# Nanobody replacements against a YdhG-like protein

The target was a YdhG-like domain-containing protein from Bacillales, and the sequence used may represent just one domain of it.

Target sequence: MHPVKDPQVDEFIERLENPVQDIVSELRTLVFEAYPEMDEGFKWDKPSYAKEGLVCYMQTAKGHVNFGFYRGAELRDESNLLEGDGKKMRHVRLNRTDEIKSDELKLLIWDAVELNRK

The binder was a nanobody (VHH) of 122 residues.

Starting sequence: QVQLQESGGGLVQPGGSLRLSCSASGSISSDAYFGWYRQALGKQRELVANIAPSGSAYYIDSVKGRFTISRDNAKNMVYLQMNSLKPEDTAVYFCNATQRLRSTGGRAYEYWGQGTQVTVSS

Co-folded model of the target and the binder:
């Protein structure tokens, strides 16, 4: 079993400055750890992930990353990580790599895939 | 009004096995998620395994290949088969249920059992 990585995401990451580059790189690793068969793409000018529907995305800014979930309003979010006031989308705002709660995020990713299977 | 009752805990030698059971009573939705969490003395509660309505399961890395979560929807039962137990698995194990109610716009609600002690010691 092996992840299929999108070259457009590779190029996107190469152009990023730290700390954003390190954050995106670690999040990419977590996405594939949570779901190795995840479909990676580059959509709406950002890394975007799908499995049986849209799952999550990485919206970058100069000093932070919003790790977003397309159906975030429907997620259980046991650790209260999600923020945002949209109808469906929610995100986790990350300013540093040490803010990444790996186990909690992997659970959110898995939950988001399971939402699509309903 | 969902009530969860764990059973099957006990004392076991390293390398041994235990099977935990969780009985759910009350109004459980068919789209409920179930999970097992554990809390070792002096530590925060941590996820062990989760099972979706689809039957798909999620495990933390430290238990993958050793633990298996399963569910029997007809009996409203959830199980955790724990094999190759290690002293670091010693903890109180809690059953959890999460369900979304349509009347709340899909908001999830959590329910917890009282816990069952698992002790792995020579």
């Amino acid at each position: 079993m092996h992840p299929v990585k999108d070259p457009q995401v590779d190029e996107f990451i190469e152009r990023l400055e730290n700390p954003v580059q390190d954050i995106v790189s670690e999040l990419r690793t977590l996405v594939f750890e949570a779901y190795p068969e995840m479909d990676e793409g580059f959509k709406w000018d950002k890394p975007s992930y799908a499995k049986e529907g849209l799952v999550c995305y990485m919206q970058t800014a100069k000093g932070h990353v919003n790790f977003g979930f397309y159906r975030g309003a429907e997620l259980r979010d046991e650790s209260n990580l999600l923020e945002g006031d949209g109808k469906k989308m929610r995100h986790v705002r990350l300013n540093r790599t040490d803010e990444i709660k790996s186990d909690e995020l992997k659970l959110l990713i898995w939950d988001a895939v399971e939402l699509n299977r309903k | 009004q969902v009530q969860l009752q764990e059973s099957g805990g006990g004392l076991v030698q390293p390398g041994g096995s235990l099977r935990l059971s969780c009985s759910a009573s009350g109004s459980i939705s068919s789209d409920a998620y179930f999970g097992w969490y554990r809390q070792a003395l002096g530590k925060q509660r941590e996820l062990v395994a989760n099972i979706a309505p689809s039957g798909s399961a999620y495990y933390i890395d430290s238990v993958k290949g050793r633990f298996t979560i399963s569910r029997d929807n007809a009996k409203n039962m959830v199980y955790l088969q724990m094999n190759s137990l290690k002293p670091e698995d010693t903890a109180v194990y809690f059953c959890n249920a999460t369900q979304r109610l349509r009347s709340t716009g899909g908001r999830a609600y959590e329910y917890w059992g009282q816990g069952t002690q698992v002790t792995v010691s020579s």

The site on the target took in helix residues E33, A73, E74, S102, D103, K106, L107, W110, D111, E114 and R117, along with loop residues Y35, L75, R76 and E78. Numbering runs sequentially along each chain, without an antibody numbering scheme.

All structures here were computed, and every binding outcome is a prediction drawn from those models, with nothing measured. Each mutant was made from the baseline, meaning the best design up to that point, and compared with it. The first baseline was the starting nanobody, which had no reliable modeled position on the target.

## 1. S54F

S54F, in CDR2, gave a predicted loss. A small hydroxyl side chain became a bulky aromatic one, but neither version docked convincingly, so no contact could account for the difference. The baseline kept serine.

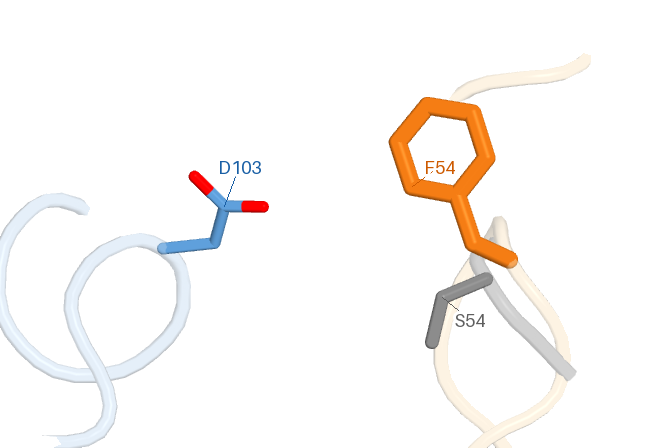
S54F near target D103, with the old binder laid onto the new pose, the old side chain in gray, the new one in orange and target residues in blue. In every panel, a dashed line is a polar contact in that particular model; the text follows the consensus of the predictions, so the two can differ.

## 2. A108I

A predicted loss followed A108I in CDR3. Isoleucine added branched hydrophobic bulk, but the binder's placement was uncertain both before and after, leaving the cause unknown. Alanine stayed.

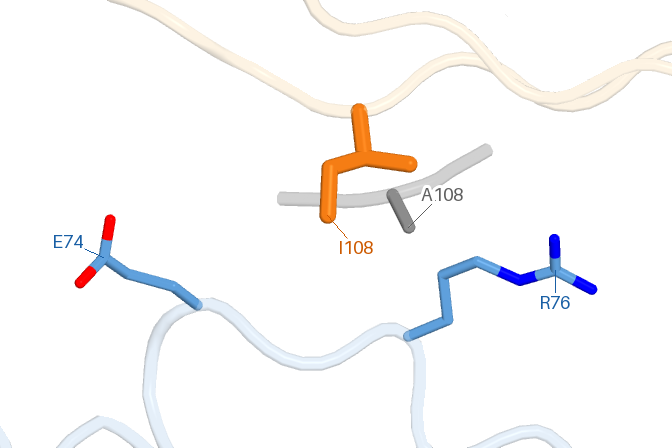
A108I with target E74 and R76.

## 3. Y33D

The CDR1 replacement Y33D came out as a predicted loss. It exchanged an aromatic ring for a short acid, again with no trustworthy complex on either side to interpret. The starting design remained the baseline.

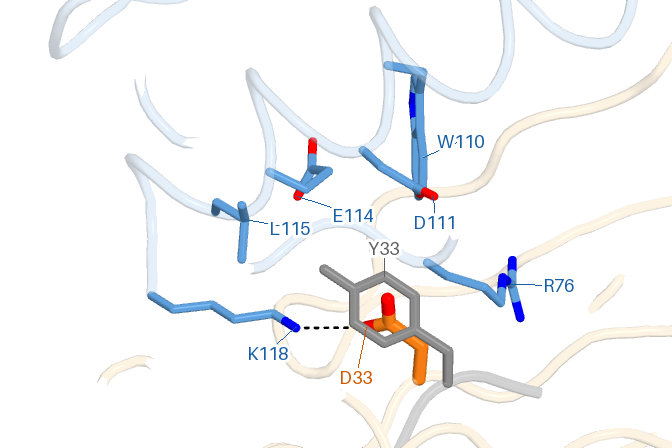
Y33D among target residues including R76, W110, D111 and E114.

## 4. R107E

R107E, in CDR3, produced a predicted gain. The binder went from having no dependable pose to one whose contacts could be read, yet the new glutamate made no consistent contact with the target. Reversing the charge may have altered the loop's preferred shape or its long-range electrostatics, though the contacts did not settle this. R107E was carried forward.

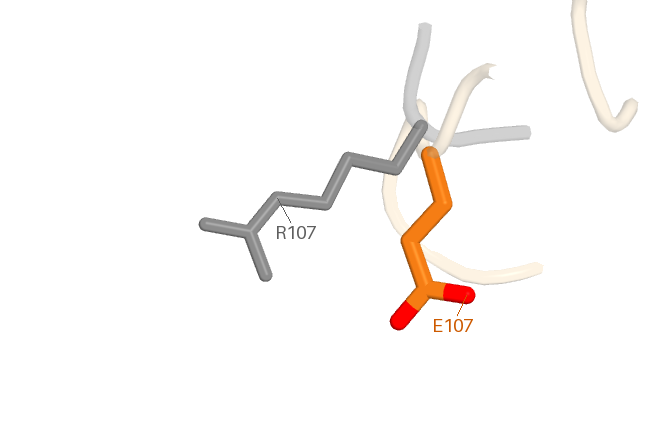
R107E, with no target residue close enough to be drawn.

## 5. E110D

Shortening a CDR3 acid with E110D brought a predicted gain. The glutamate had found no stable partner, whereas the aspartate formed a salt bridge with target R76. Binder G106 also gained a backbone-to-backbone hydrogen bond with target A73, while binder R100 stopped packing against target R76.

Since the charge was unchanged, geometry was the likely difference: the shorter side chain seems to have held its carboxylate where the arginine could meet it. The baseline now carried R107E + E110D.

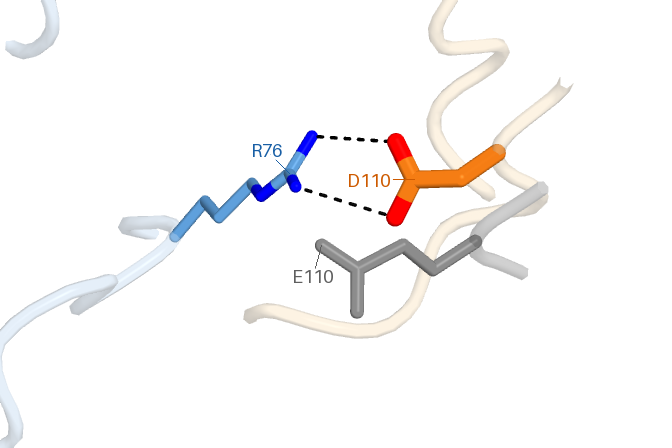
E110D beside target R76.

## 6. S54G

S54G caused a large predicted loss. In this baseline, binder S54 hydrogen-bonded to target E114, and with glycine the complex no longer had a reliable pose. Removing the hydroxyl took away a donor well suited to a carboxylate, and glycine may also have loosened CDR2. Serine was retained.

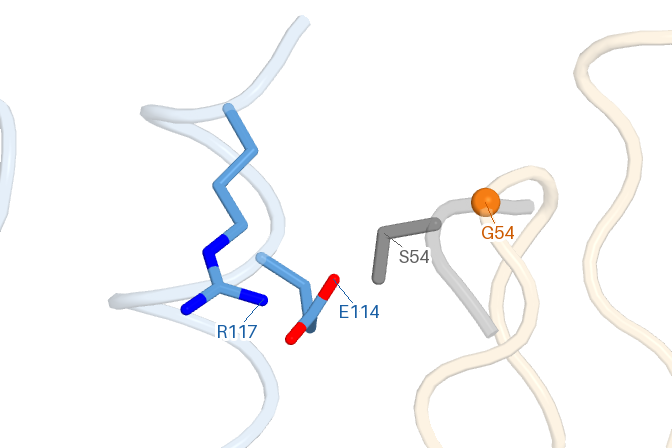
S54G with target E114 and R117.

## 7. G105Y

With G105Y in CDR3, the prediction was essentially unchanged. Glycine had only grazed target A73, and the much larger tyrosine did no more. The position apparently lay at the edge of the interface, with room for a ring but little for it to pack against. The baseline stood.

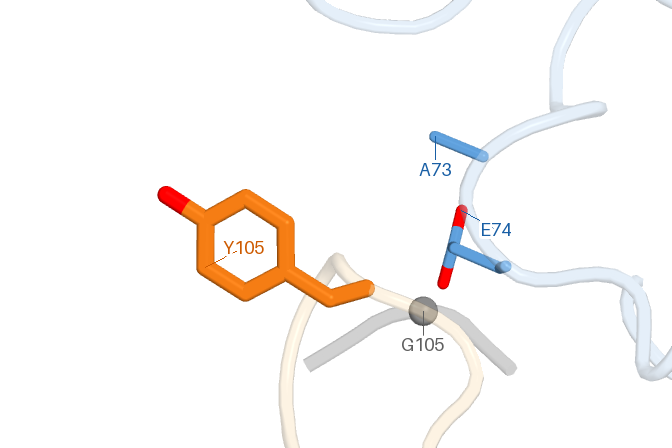
G105Y near target A73 and E74.

## 8. T98R

A large predicted loss came with T98R in CDR3. The threonine had both hydrogen-bonded to target R76 and packed against it, and the mutant could not be placed with confidence. A long, positive side chain next to the target's own arginine probably brought crowding and repulsion. The replacement was dropped.

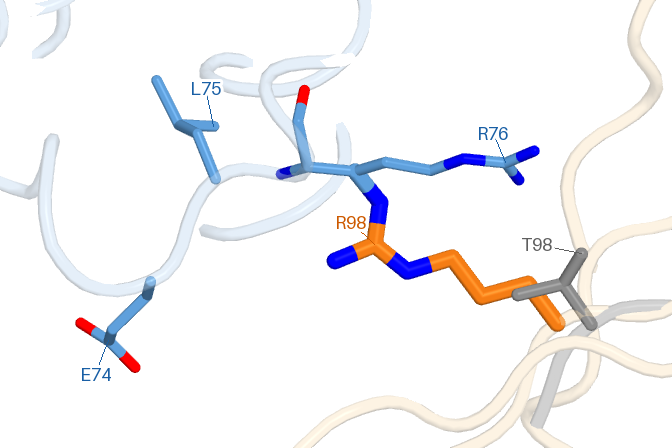
T98R with target E74, L75 and R76.

## 9. D110Y

D110Y led to a large predicted loss. It removed the aspartate that paired with target R76, and the docking became uncertain. Tyrosine can stack against arginine, but it evidently could not stand in here. Together with the earlier glutamate, this suggested that the position needed both a negative charge and a short reach, and aspartate stayed.

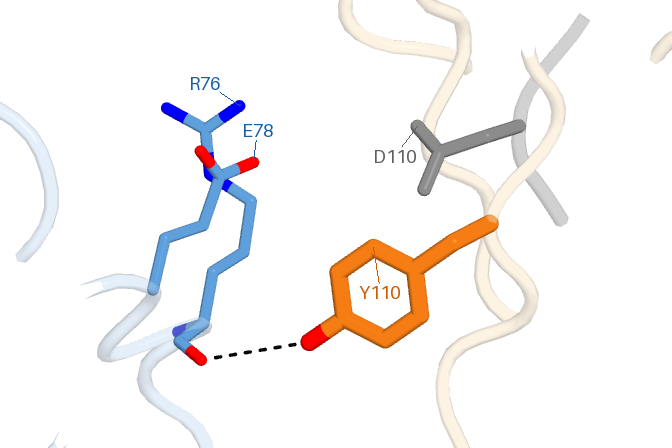
D110Y with target R76 and E78.

## 10. A52K

In CDR2, A52K registered a large predicted loss. The alanine had nestled against target W110 and E114, while the lysine version had no credible pose. A lysine might look like a natural partner for that glutamate, but a spot filled by a methyl group probably lacked the space for it. Alanine was kept.

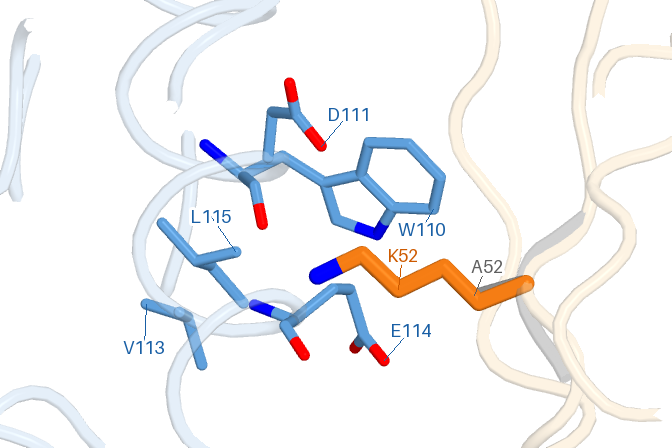
A52K laid onto the earlier design's pose, with target residues including W110, D111 and E114.

## 11. Y58P

The outcome of Y58P, also in CDR2, was a large predicted loss. The tyrosine had packed against target K106, L107 and W110 and hydrogen-bonded to the backbone of target D103. With proline, no dependable complex remained. Proline removed the aromatic ring and hydroxyl and also constrained the backbone, so this mutant could not show which mattered most. It was not kept.

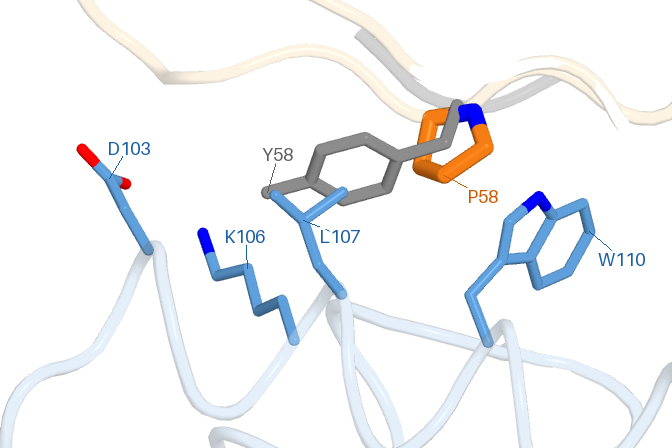
Y58P with target D103, K106, L107 and W110.

## 12. Y33H

Y33H resulted in a large predicted loss. Binder Y33 had rested against target W110 and E114, and histidine left the binder without a well-defined position. Its smaller, more polar ring may have covered the tryptophan poorly, which would also fit the earlier loss with aspartate. Tyrosine remained.

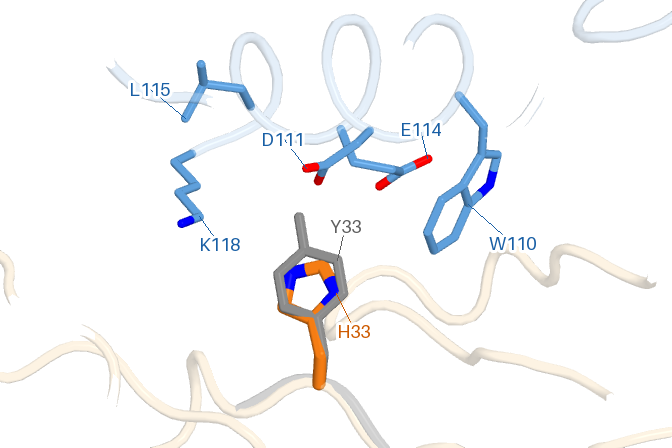
Y33H laid onto the earlier design's pose, with target residues including W110, E114 and K118.

## 13. S56T

For S56T in CDR2, the result was a large predicted loss. The serine had hydrogen-bonded to target W110 and E114, and the threonine mutant did not dock reliably. Threonine still has a hydroxyl, so its extra methyl group presumably crowded the site or turned that hydroxyl away from its partners. The baseline kept serine.

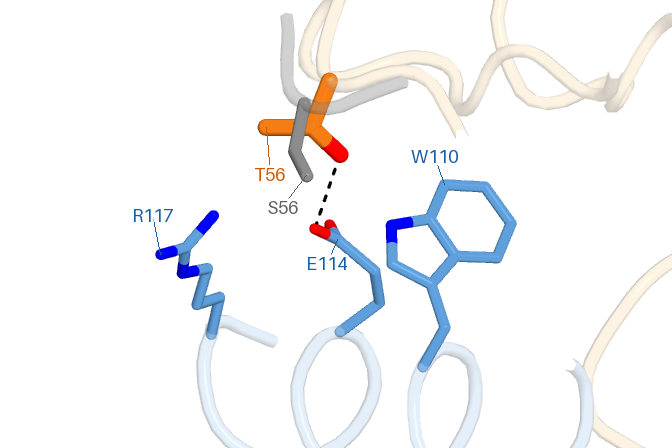
S56T with target W110, E114 and R117.

## 14. S54D

S54D incurred a large predicted loss. The serine's hydrogen bond to target E114 gave way to an uncertain pose. Aspartate is small and polar too, but in its charged form it cannot donate that bond, and it would be expected to repel the glutamate. It was discarded.

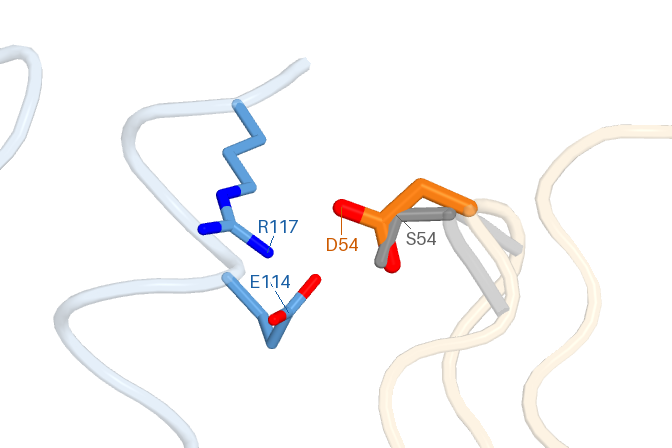
S54D laid onto the earlier design's pose, with target E114 and R117.

## 15. G105N

G105N made no appreciable difference to the prediction. Where glycine had merely brushed target A73, asparagine formed a backbone-to-backbone hydrogen bond with it, while binder Y33 lost its packing against target E114. These shifts may have offset each other, or both may have been minor. As with tyrosine, the side chain seemed to matter little here, and glycine stayed.

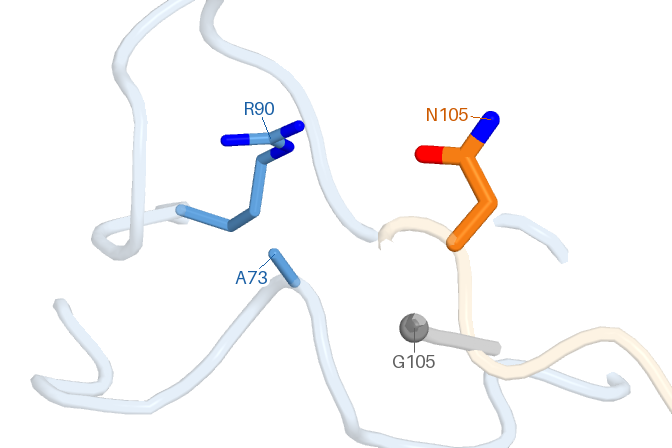
G105N with target A73 and R90, the old binder laid onto the new pose.

## 16. S54R

S54R ended in a large predicted loss. Arginine could in principle have turned the serine's hydrogen bond with target E114 into a salt bridge, but the model gave no convincing complex. With phenylalanine, glycine and aspartate also faring worse, the simplest inference was that this position wanted a small, neutral hydrogen-bond donor. The baseline was unchanged.

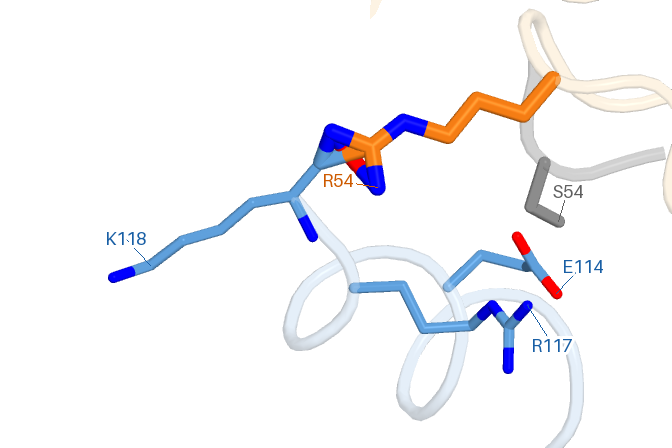
S54R with target E114, R117 and K118.

## 17. R100Y

The CDR3 replacement R100Y showed a large predicted loss. Binder R100 had formed a salt bridge with target D111 while sitting close to the like charge of target K118. Tyrosine removed the attraction and the repulsion together, and the pose became unreliable. The salt bridge was probably worth more than the nearby lysine cost, and arginine was retained.

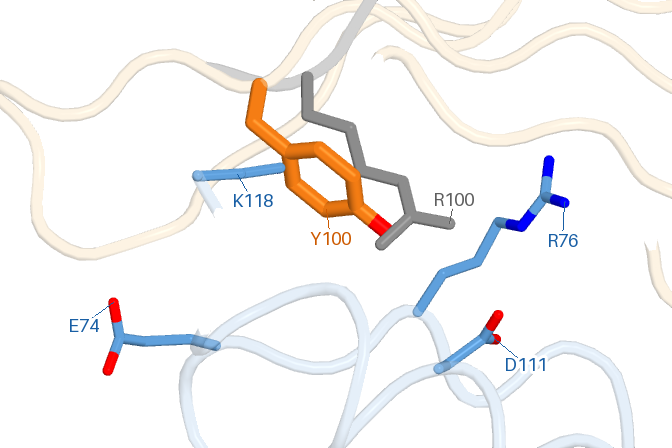
R100Y with target E74, R76, D111 and K118.

## 18. T98S

T98S gave a predicted loss. Serine preserved the threonine's hydrogen bond and packing with target R76, but the surroundings shifted. Binder Y37 and N96 gained hydrogen bonds to target R76, and binder I60 began to pack against target D103. Meanwhile, binder D110 lost its salt bridge with target R76, and binder G106 lost its backbone bond with target A73.

The threonine's methyl group may have helped hold CDR3 and the target arginine in register, and the new contacts apparently did not make up for those lost. Threonine stayed.

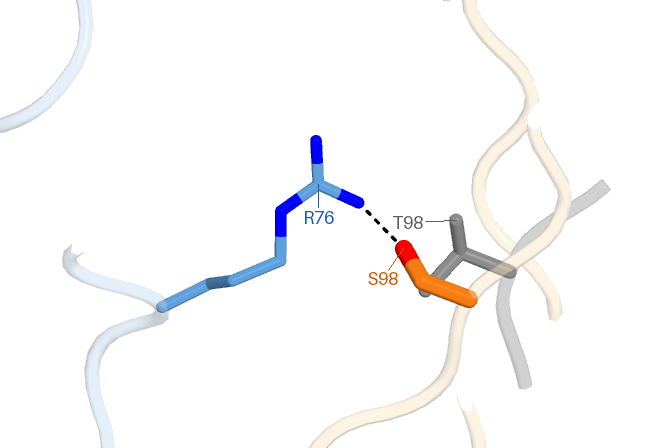
T98S beside target R76.

## 19. Y58F

Y58F delivered a large predicted gain. Phenylalanine kept the packing against target K106, L107 and W110 while giving up the tyrosine's hydrogen bond to the backbone of target D103. In the framework, binder I60 gained packing against target D103, and binder D61 gained a hydrogen bond to target S102, although it also came near the like charge of target E33.

Read alongside the proline result, this suggested that the ring was the valuable part. Dropping the hydroxyl may have let the neighboring framework settle closer to the helix. Y58F was carried forward.

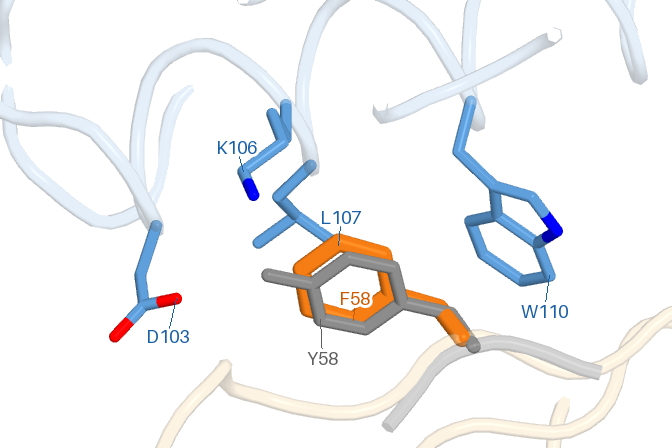
Y58F with target D103, K106, L107 and W110.

## The best design

The best design overall was R107E + E110D + Y58F, a large predicted gain over the start, with a confidently modeled interface.

Final sequence: QVQLQESGGGLVQPGGSLRLSCSASGSISSDAYFGWYRQALGKQRELVANIAPSGSAFYIDSVKGRFTISRDNAKNMVYLQMNSLKPEDTAVYFCNATQRLRSTGGEAYDYWGQGTQVTVSS

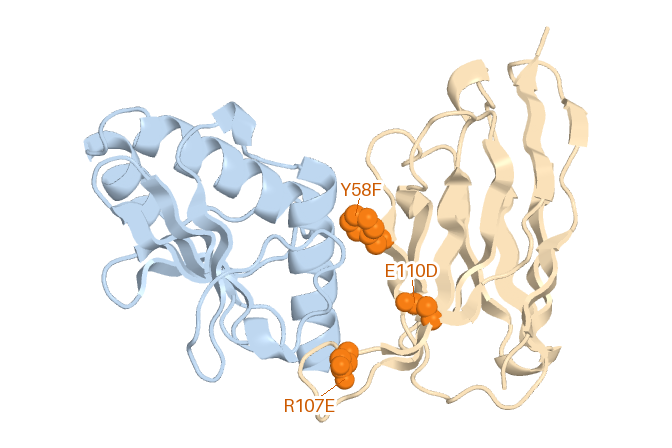
The whole final complex, with the target in pale blue, the binder in pale orange and the side chains that differ from the start as orange spheres.

## What the predictions favored

Target W110 and its helix carried much of the modeled interface. The predictions favored aromatic rings there, with binder Y33 against the tryptophan and binder F58 spanning target K106, L107 and W110. Around target W110 and E114 they favored small side chains: alanine at binder 52 for close packing, and serines at 54 and 56 for hydrogen bonds.

Target R76 was the other anchor, best served by aspartate at binder 110 and threonine at 98. Arginine at binder 100 paired with target D111 despite lying against target R76 in the final model. Glutamate was preferred to arginine at binder 107 for reasons the contacts left open, and binder 105 tolerated both replacements tried.

Other binder residues contributed but were never varied. N50 packed on target W110, L47 on target L107 and I60 on target D103, while Y37 hydrogen-bonded to target E78. Binder D61 bonded to target S102 and D103 and formed a salt bridge with target K106, though it sat near the negative charges of target E33 and D103.

The predictions argued against extra bulk or charge at the small CDR2 positions, against giving up the rings at binder 33 and 58, and against disturbing the salt bridges to target R76 and D111. At these positions they favored an exact fit, down to a single methyl or hydroxyl group, over a side chain that merely looked complementary in charge.